Side-chain swaps in a minibinder against thiamine-phosphate synthase

The target was thiamine-phosphate synthase: MFLKRFYAITDRKQFSKPFEEQIKYILDKGIRMFQLREKDLPSDELYSLAEKMADLLYGYDAIFIINDRVDIALLVGANGVHLPEKSVPISSVKHKFPDLIVGKSCHSVEGAIAAEKEGADYITFSPIFSSPGKGKPVGIEALKEVVSKVKIPVYALGGIKEENIEEVLQTGAYGIAGIRLFLK

The starting minibinder, 68 residues long: MTALEALYILMNAFDDGESFEEAFETLERSDASVLEEIRDELLAFSESFELSPEQKERMRKILERALR

Predicted starting complex, target first:
């Protein structure tokens, strides 16, 4: 199973559509890799939403990733988990659950190299460009460096729009990830 | 324009005139090896309910080259 090039990340409250309609819209565009990332939800509500999302993705040959919550990923049969910078160790998850896809949020070249060495299956590298409420962007040159130094898929994330996406993809990044990138 | 960028444009700008047509032509000119690298994405997009019959036929020809 190969990871997909377009990686949709949810944040349901940014959009007026019901969540189910958001996912169906993204699926109809041909997007087949999703991270469920709804940080405001308590565990019972996140679990219920994760089960609903797993049902929506069923039959689309989609990769379903849960943000941070390894327990929920296992309970709903998601394909993997995406670990924020401050989370459980990559190696602990891979050791205990070798079949689970493990991604990692990286914000520096050193962090990206370390994540690969620890056994991440992919990384996100962010923020590439300025994004509201985010720190200083890491920039295109850092993205080029990460792509040259790690062999695992690198997803560019943060501030990516139609006017700058060509520049991002020309670095050789494996793919792009985003919240608003795939949903209006 | 890269093939992956072209596919992103097609996904987000159905019938957006010049940009849409340029993206389609980019995929049509792309080497089979490049198309194979994004074949899953091409296949998923080709199944979009918003594609016209003409656009579906163009995608079918692109996919033939990607799936060899």
């Amino acid at each position: 199973m190969f990871l997909k090039r377009f990686y949709a990340i949810t944040d349901r409250k940014q959009f007026s559509k019901p969540f189910e309609e958001q996912i169906k819209y993204i699926l109809d565009k041909g997007i087949r890799m999703f991270q469920l990332r709804e940080k405001d939800l308590p565990s019972d509500e996140l679990y219920s939403l994760a089960e609903k999302m797993a049902d929506l993705l069923y039959g689309y040959d989609a990769i379903f990733i849960i943000n941070d919550r390894v327990d929920i990923a296992l309970l709903v049969g998601a394909n993997g988990v995406h670990l924020p910078e401050k989370s459980v160790p990559i190696s602990s998850v891979k050791h205990k659950f070798p079949d689970l896809i493990v991604g990692k949020s990286c914000h520096s070249v050193e962090g990206a190299i370390a994540a690969e060495k620890e056994g991440a299956d992919y990384i996100t590298f962010s923020p590439i460009f300025s994004s509201p409420g985010k720190g200083k962007p890491v920039g295109i040159e850092a993205l080029k460096e990460v792509v040259s130094k790690v062999k695992i898929p690198v997803y560019a994330l943060g501030g990516i729009k139609e006017e700058n996406i060509e520049e991002v993809l020309q670095t050789g990044a494996y793919g792009i990830a985003g919240i608003r990138l795939f949903l209006k | 324009m890269t093939a992956l960028e072209a596919l992103y444009i097609l996904m987000n700008a159905f019938d957006d005139g010049e940009s849409f047509e340029e993206a389609f032509e980019t995929l049509e000119r792309s080497d089979a090896s490049v198309l194979e690298e994004i074949r899953d994405e091409l296949l998923a997009f080709s199944e979009s309910f918003e594609l016209s019959p003409e656009q579906k036929e163009r995608m079918r020809k692109i996919l033939e080259r990607a799936l060899r």

Every structure and binding outcome here was computed, not measured.

1. Per the model, Glu41Ser probably impaired recognition of the target severely. In the starting design, which was the first baseline, Glu41 on the binder's third helix lay against target Arg5 and Phe6 and hydrogen-bonded to the Arg5 backbone. Serine only grazed Arg5, and binder Met11 also lost its contact with target Ile31. The new side chain was presumably too short to span the gap.

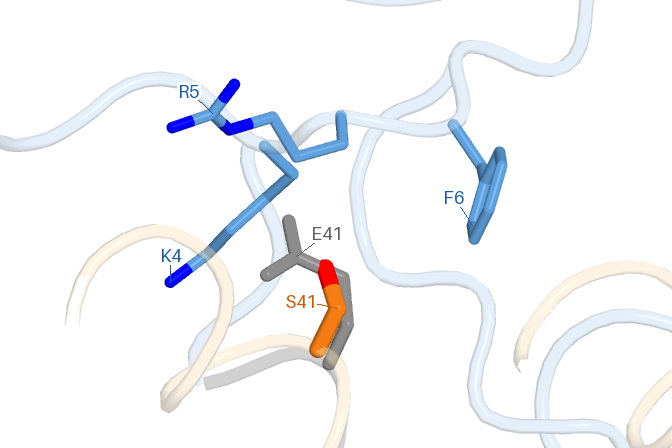
Glu41Ser, with the old side chain in gray, the new one in orange, and target Lys4, Arg5 and Phe6 in blue. Here and below, any dashes link polar atoms that lie close in one sampled model; some don't hold up in repeat predictions, and the text doesn't count them.

2. Predicted affinity for the Glu41Trp variant went down sharply. The model could not place this binder with confidence, so there were no new contacts to interpret. A bulky indole cannot accept hydrogen bonds as a carboxylate does, and it may have been hard to fit beside target Arg5 and Phe6.

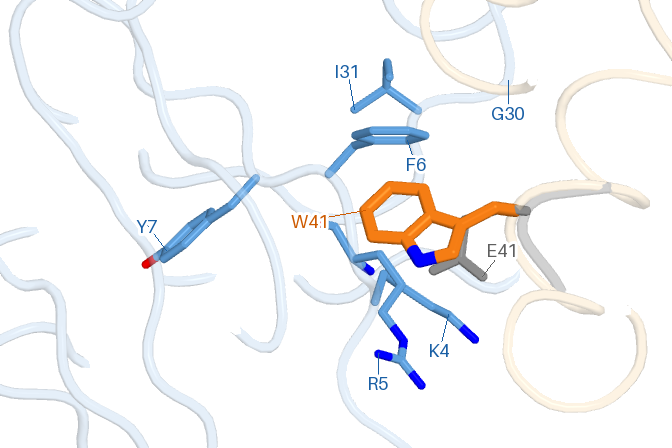
Glu41Trp laid onto the baseline's pose, near target Lys4, Arg5, Phe6 and Ile31.

3. Leu4Met and Met11Glu together likely made a far poorer binder than the baseline. Both positions are on the first helix, where Leu4 had touched target Arg5, Phe6 and Leu169, and Met11 had rested against target Phe6, Lys29, Gly30 and Ile31. No reliable binding mode emerged. Burying a charge in methionine's place seemed the likelier problem, but neither swap was tested alone.

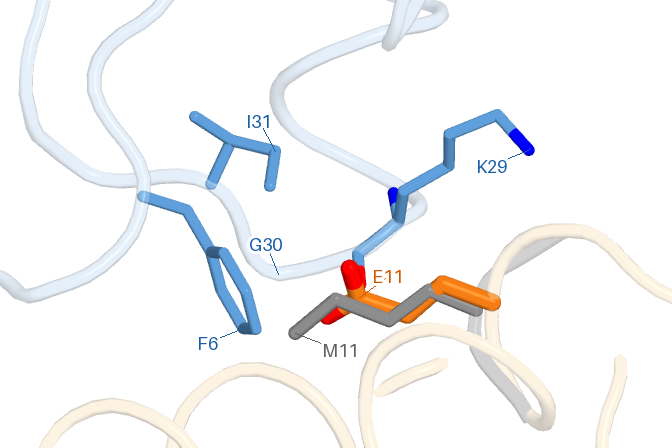
Met11Glu laid onto the baseline's pose, with target Phe6, Lys29, Gly30 and Ile31.

4. When Glu41Gln was introduced into the baseline, predicted binding was greatly weakened, and the binder's placement became uncertain. Glutamine keeps glutamate's length and can still form hydrogen bonds, but it is neutral. That suggested reach alone was not enough, and that the negative charge mattered beside target Lys4 and Arg5.

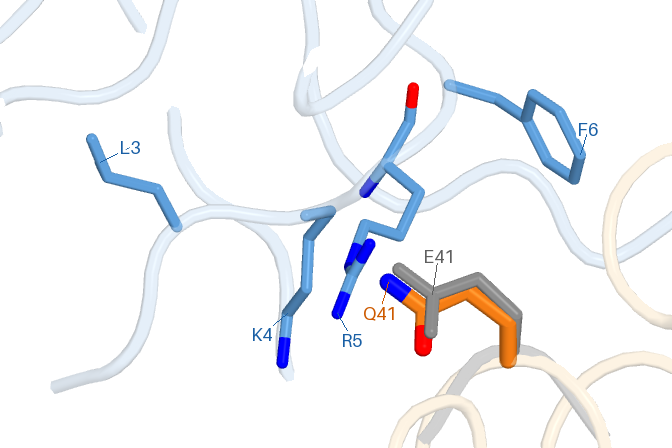
Glu41Gln beside target Leu3, Lys4, Arg5 and Phe6.

5. According to the model, Tyr8Phe plus Asn12Tyr, both on the first helix, probably enhanced recognition. Phe8 kept tyrosine's hydrophobic contacts with target Phe6, Ile165, Leu181 and Phe182, while giving up a contact with Glu162 and a hydrogen bond to the Leu181 backbone. Asn12 had hydrogen-bonded to target Lys29, whereas Tyr12 lay against Lys29 and Phe182 and bonded to the Phe182 backbone. The pair may have covered this hydrophobic patch more fully, though neither swap could be credited separately. Both were carried into the new baseline.

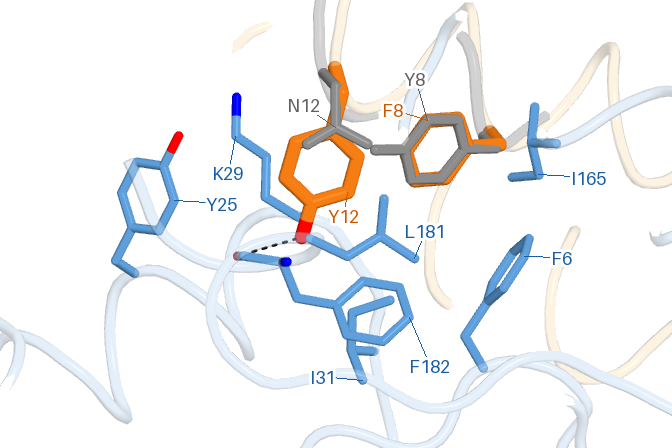
Tyr8Phe and Asn12Tyr among target Phe6, Lys29, Ile165, Leu181 and Phe182.

6. Predicted affinity for the Met11Gln variant fell steeply. Glutamine still touched target Phe6 and made a hydrogen bond to the Lys29 backbone, but it lost methionine's close fit against Lys29, Gly30 and Ile31. A new hydrogen bond from the backbone of binder Tyr12 to target Lys184 did not compensate. The site appeared to need a nonpolar side chain, which also fitted round 3.

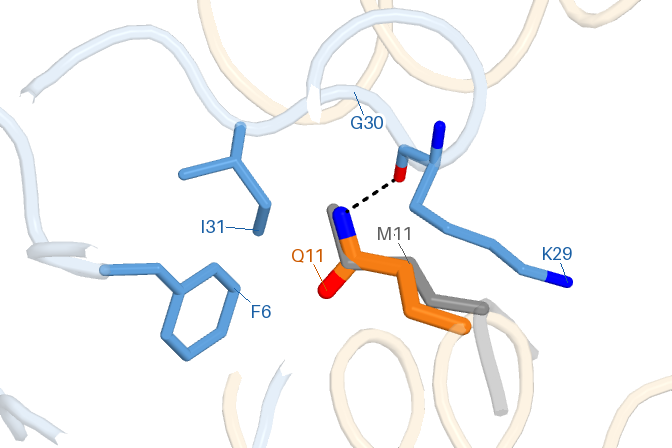
Met11Gln with target Phe6, Lys29, Gly30 and Ile31.

7. Tyr12Ile likely gave a poorer binder than the baseline. Isoleucine touched target Glu162 and Phe182, but lost the Lys29 contact and the hydrogen bond to the Phe182 backbone. Binder Ser48 and Phe49 gained hydrogen bonds to target Asp28, without making up the difference. Tyrosine's long ring and hydroxyl probably served this spot better than a short, branched hydrocarbon.

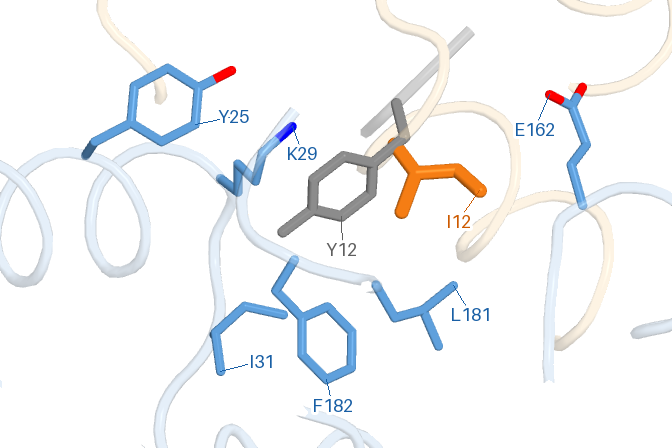
Tyr12Ile near target Lys29, Glu162, Leu181 and Phe182.

8. With Glu41Leu in the baseline, modelled binding was much weaker. Glutamate had been lying against target Lys4 and Arg5 and bonding to the Arg5 backbone, and the leucine variant could not be positioned reliably. Hydrophobic bulk was apparently no substitute for a carboxylate on this basic loop.

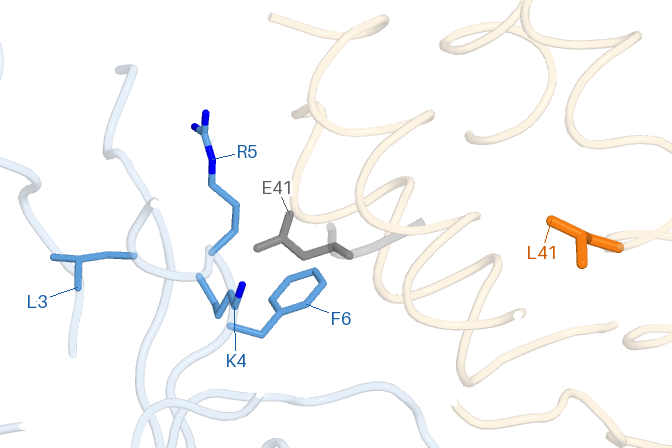
Glu41Leu laid onto the baseline's pose, beside target Leu3, Lys4, Arg5 and Phe6.

9. Per the model, Glu41Gln, now tried alongside Phe8 and Tyr12, probably impaired recognition badly. As in round 4, there was no trustworthy structure of the complex. The changes on the first helix did not seem to have relieved the need for a charge next to target Lys4 and Arg5.

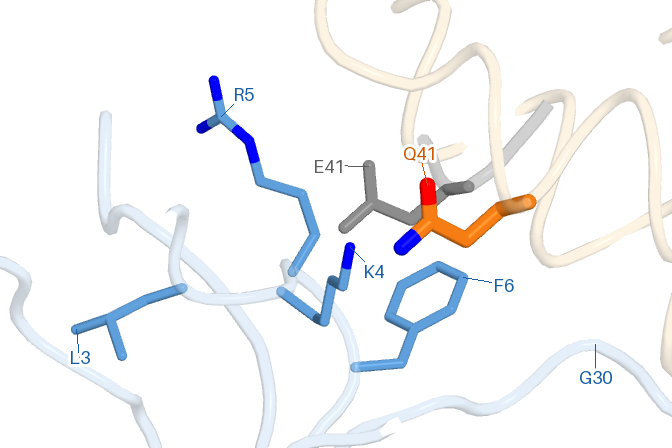
Glu41Gln with target Lys4, Arg5, Phe6 and Gly30.

10. Predicted affinity for the Phe8Ile variant went down. Isoleucine held on to target Phe6, Ile165 and Phe182 but no longer reached Leu181. It had the hydrophobic character this patch seemed to favor, yet probably filled the space less well than a flat aromatic ring.

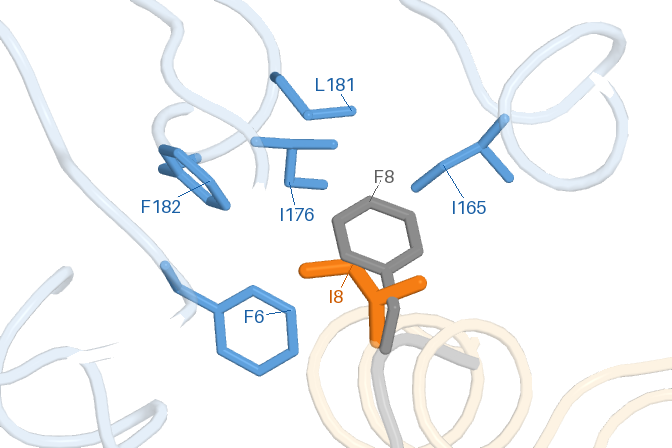
Phe8Ile among target Phe6, Ile165, Leu181 and Phe182.

11. Phe8Thr combined with Tyr12Trp likely produced a much poorer binder than the baseline. Thr8 touched target Phe6, Ile165 and Leu169, letting go of Leu181 and Phe182. Trp12 took over Phe8's former partners and bonded to the target's Leu181 backbone, but left Lys29. Binder Leu7 also lost target Phe6, and binder Met11 no longer lay against Lys29. Tryptophan seemed to fill the vacancy at a cost to the rest of the helix, although the two swaps' effects could not be separated.

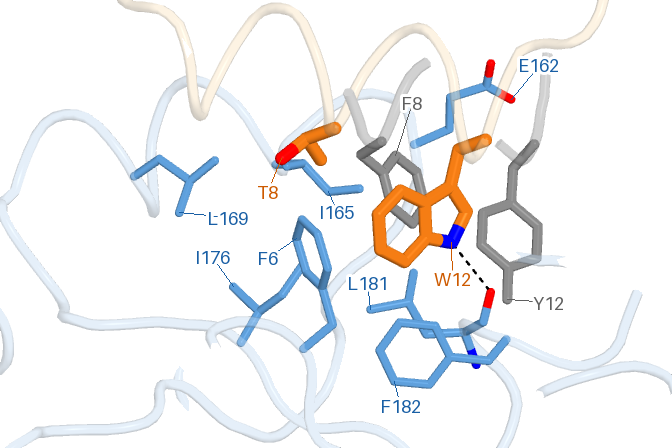
Phe8Thr and Tyr12Trp with target Phe6, Ile165, Leu169, Leu181 and Phe182.

12. When Leu4Trp and Glu41Tyr were introduced together, computed binding was greatly weakened. The model found no convincing arrangement for the complex. Losing Glu41 could have been enough, given the single swaps there, so this round said little about whether tryptophan could replace Leu4 against target Arg5, Phe6 and Leu169.

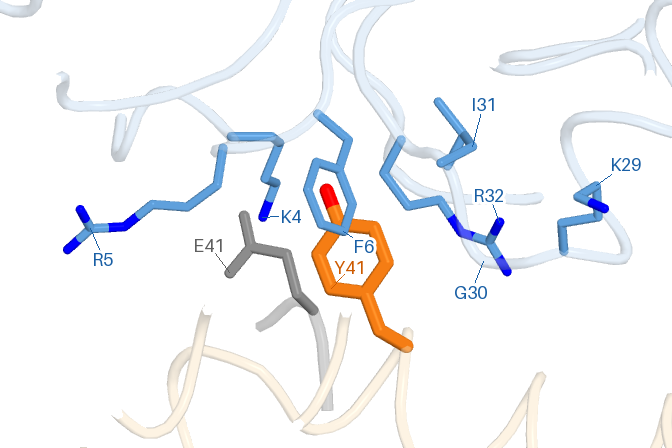
Glu41Tyr near target Lys4, Arg5, Phe6 and Arg32.

13. By the model's account, Glu5Ser probably enhanced recognition of the target. Glu5, on the first helix, had touched target Ile165 and Glu166, putting two negative charges close together. Serine hydrogen-bonded to Glu166 instead, and binder Thr2 now engaged the same residue through both its backbone and its side chain. Replacing a repulsive carboxylate with a small hydrogen-bond donor plausibly let the binder's N-terminal end settle against the target. This variant became the baseline.

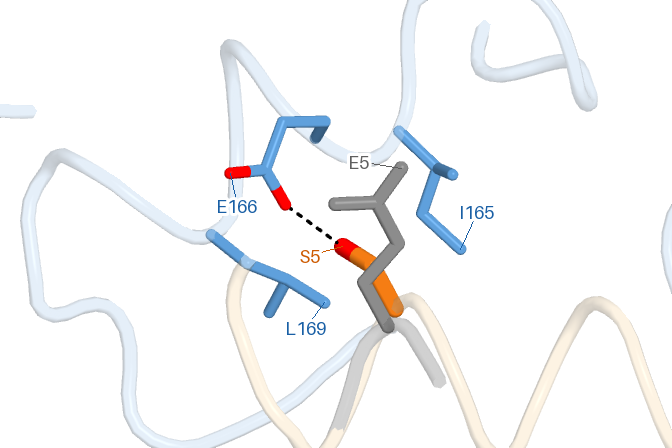
Glu5Ser beside target Ile165, Glu166 and Leu169.

14. Predicted affinity for the Phe8Glu variant dropped sharply. The ring had been contacting target Phe6, Glu162, Ile165, Leu181 and Phe182, and its replacement left the binder without a dependable placement. A carboxylate there would presumably have had to shed water among nonpolar side chains, with an acidic neighbor as well.

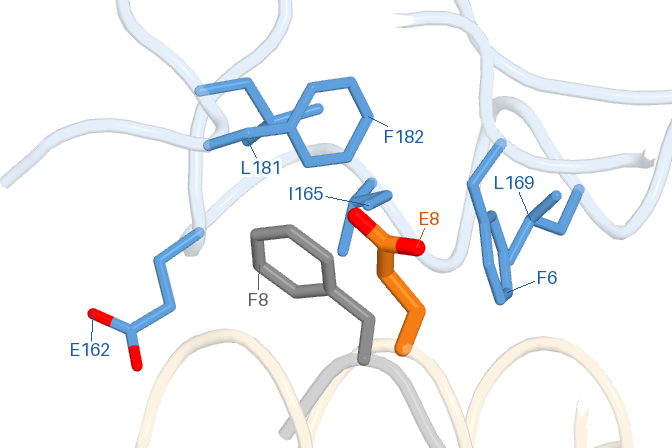
Phe8Glu among target Phe6, Glu162, Ile165, Leu181 and Phe182.

15. Ala13Glu likely made a better binder than the baseline. Ala13, in the loop after the first helix, had no consistent contact with the target. Glutamate there came near target Glu162, which would ordinarily be unfavorable, so the contacts did not explain the gain. The swap was carried forward.

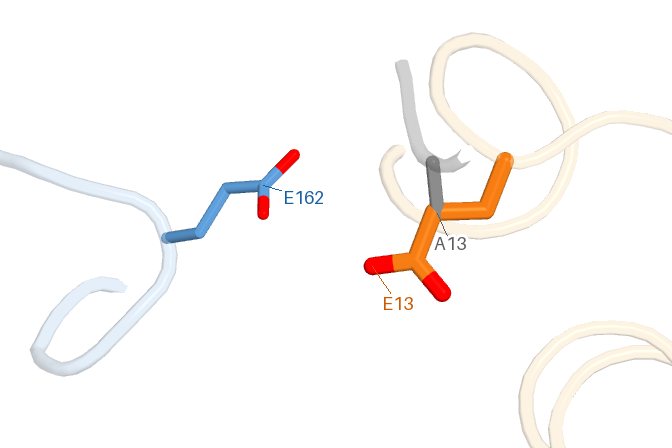
Ala13Glu with target Glu162.

16. When Met1Val was introduced, predicted binding was left essentially unchanged. Either residue at the binder's N-terminus only brushed target Glu166, so there was probably little to gain or lose. Elsewhere, binder Leu7 lost contact with target Phe6 and binder Asp40 came near target Asp61, with no evident net effect. The baseline kept Met1.

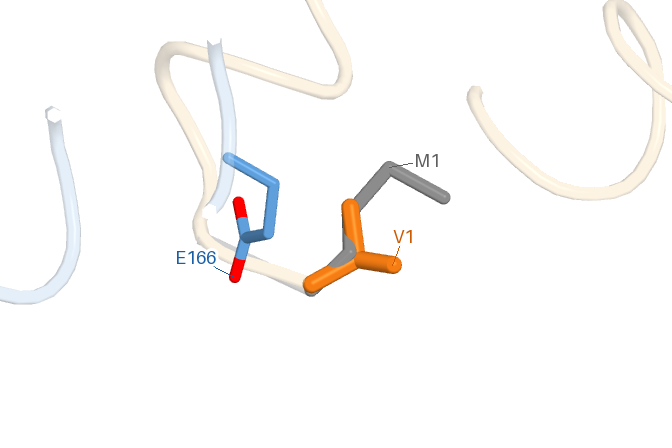
Met1Val beside target Glu166.

17. Per the model, Tyr12Ile, retried with Ser5 and Glu13 in place, probably impaired recognition severely. Tyr12 had rested against target Lys29, Phe182 and Lys184 and bonded to the Phe182 backbone. Isoleucine leaned only on target Glu162, with a hydrogen bond from its own backbone to Lys184, and binder Thr2 lost its packing against target Glu166 and Gln170. The penalty was larger than in round 7, perhaps because isoleucine lost Phe182 as well this time. Tyr12 stayed.

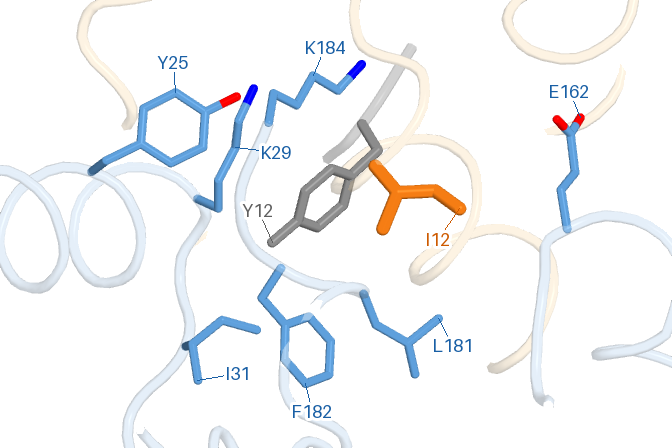
Tyr12Ile near target Lys29, Glu162, Phe182 and Lys184.

The best design overall came from round 15 and was predicted to bind far better than the start. It carried Glu5Ser, Tyr8Phe, Asn12Tyr and Ala13Glu: MTALSALFILMYEFDDGESFEEAFETLERSDASVLEEIRDELLAFSESFELSPEQKERMRKILERALR

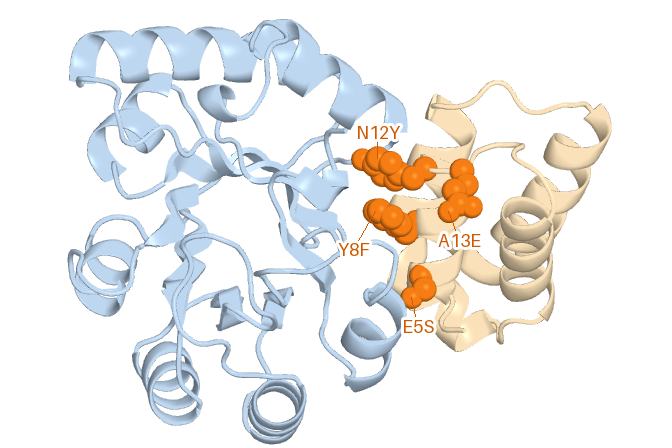
The whole final complex, with the target in pale blue, the binder in pale orange and the side chains that differ from the start as orange spheres.

The predictions favored a binder whose first helix covered the hydrophobic surface around target Phe6, using Leu4, Leu7, Phe8 and Met11. Position 8 did best with an aromatic ring reaching target Ile165, Leu181 and Phe182, and position 11 with nonpolar methionine against target Gly30 and Ile31. At position 12 they favored tyrosine, which spanned target Lys29 and Phe182 and bonded to the latter's backbone. Binder Leu4 was changed only in pairs and Leu7 never, so their preferences remained open.

Around that core, the model favored glutamate at binder position 41, beside target Lys4 and Arg5, and a small neutral hydrogen-bond donor at position 5, facing target Glu166. Glutamate at position 13 also helped, for no clear structural reason. The swaps to avoid, on these predictions, were neutral replacements for Glu41, even glutamine, along with smaller or charged residues at position 8, polar ones at position 11 and isoleucine in place of Tyr12.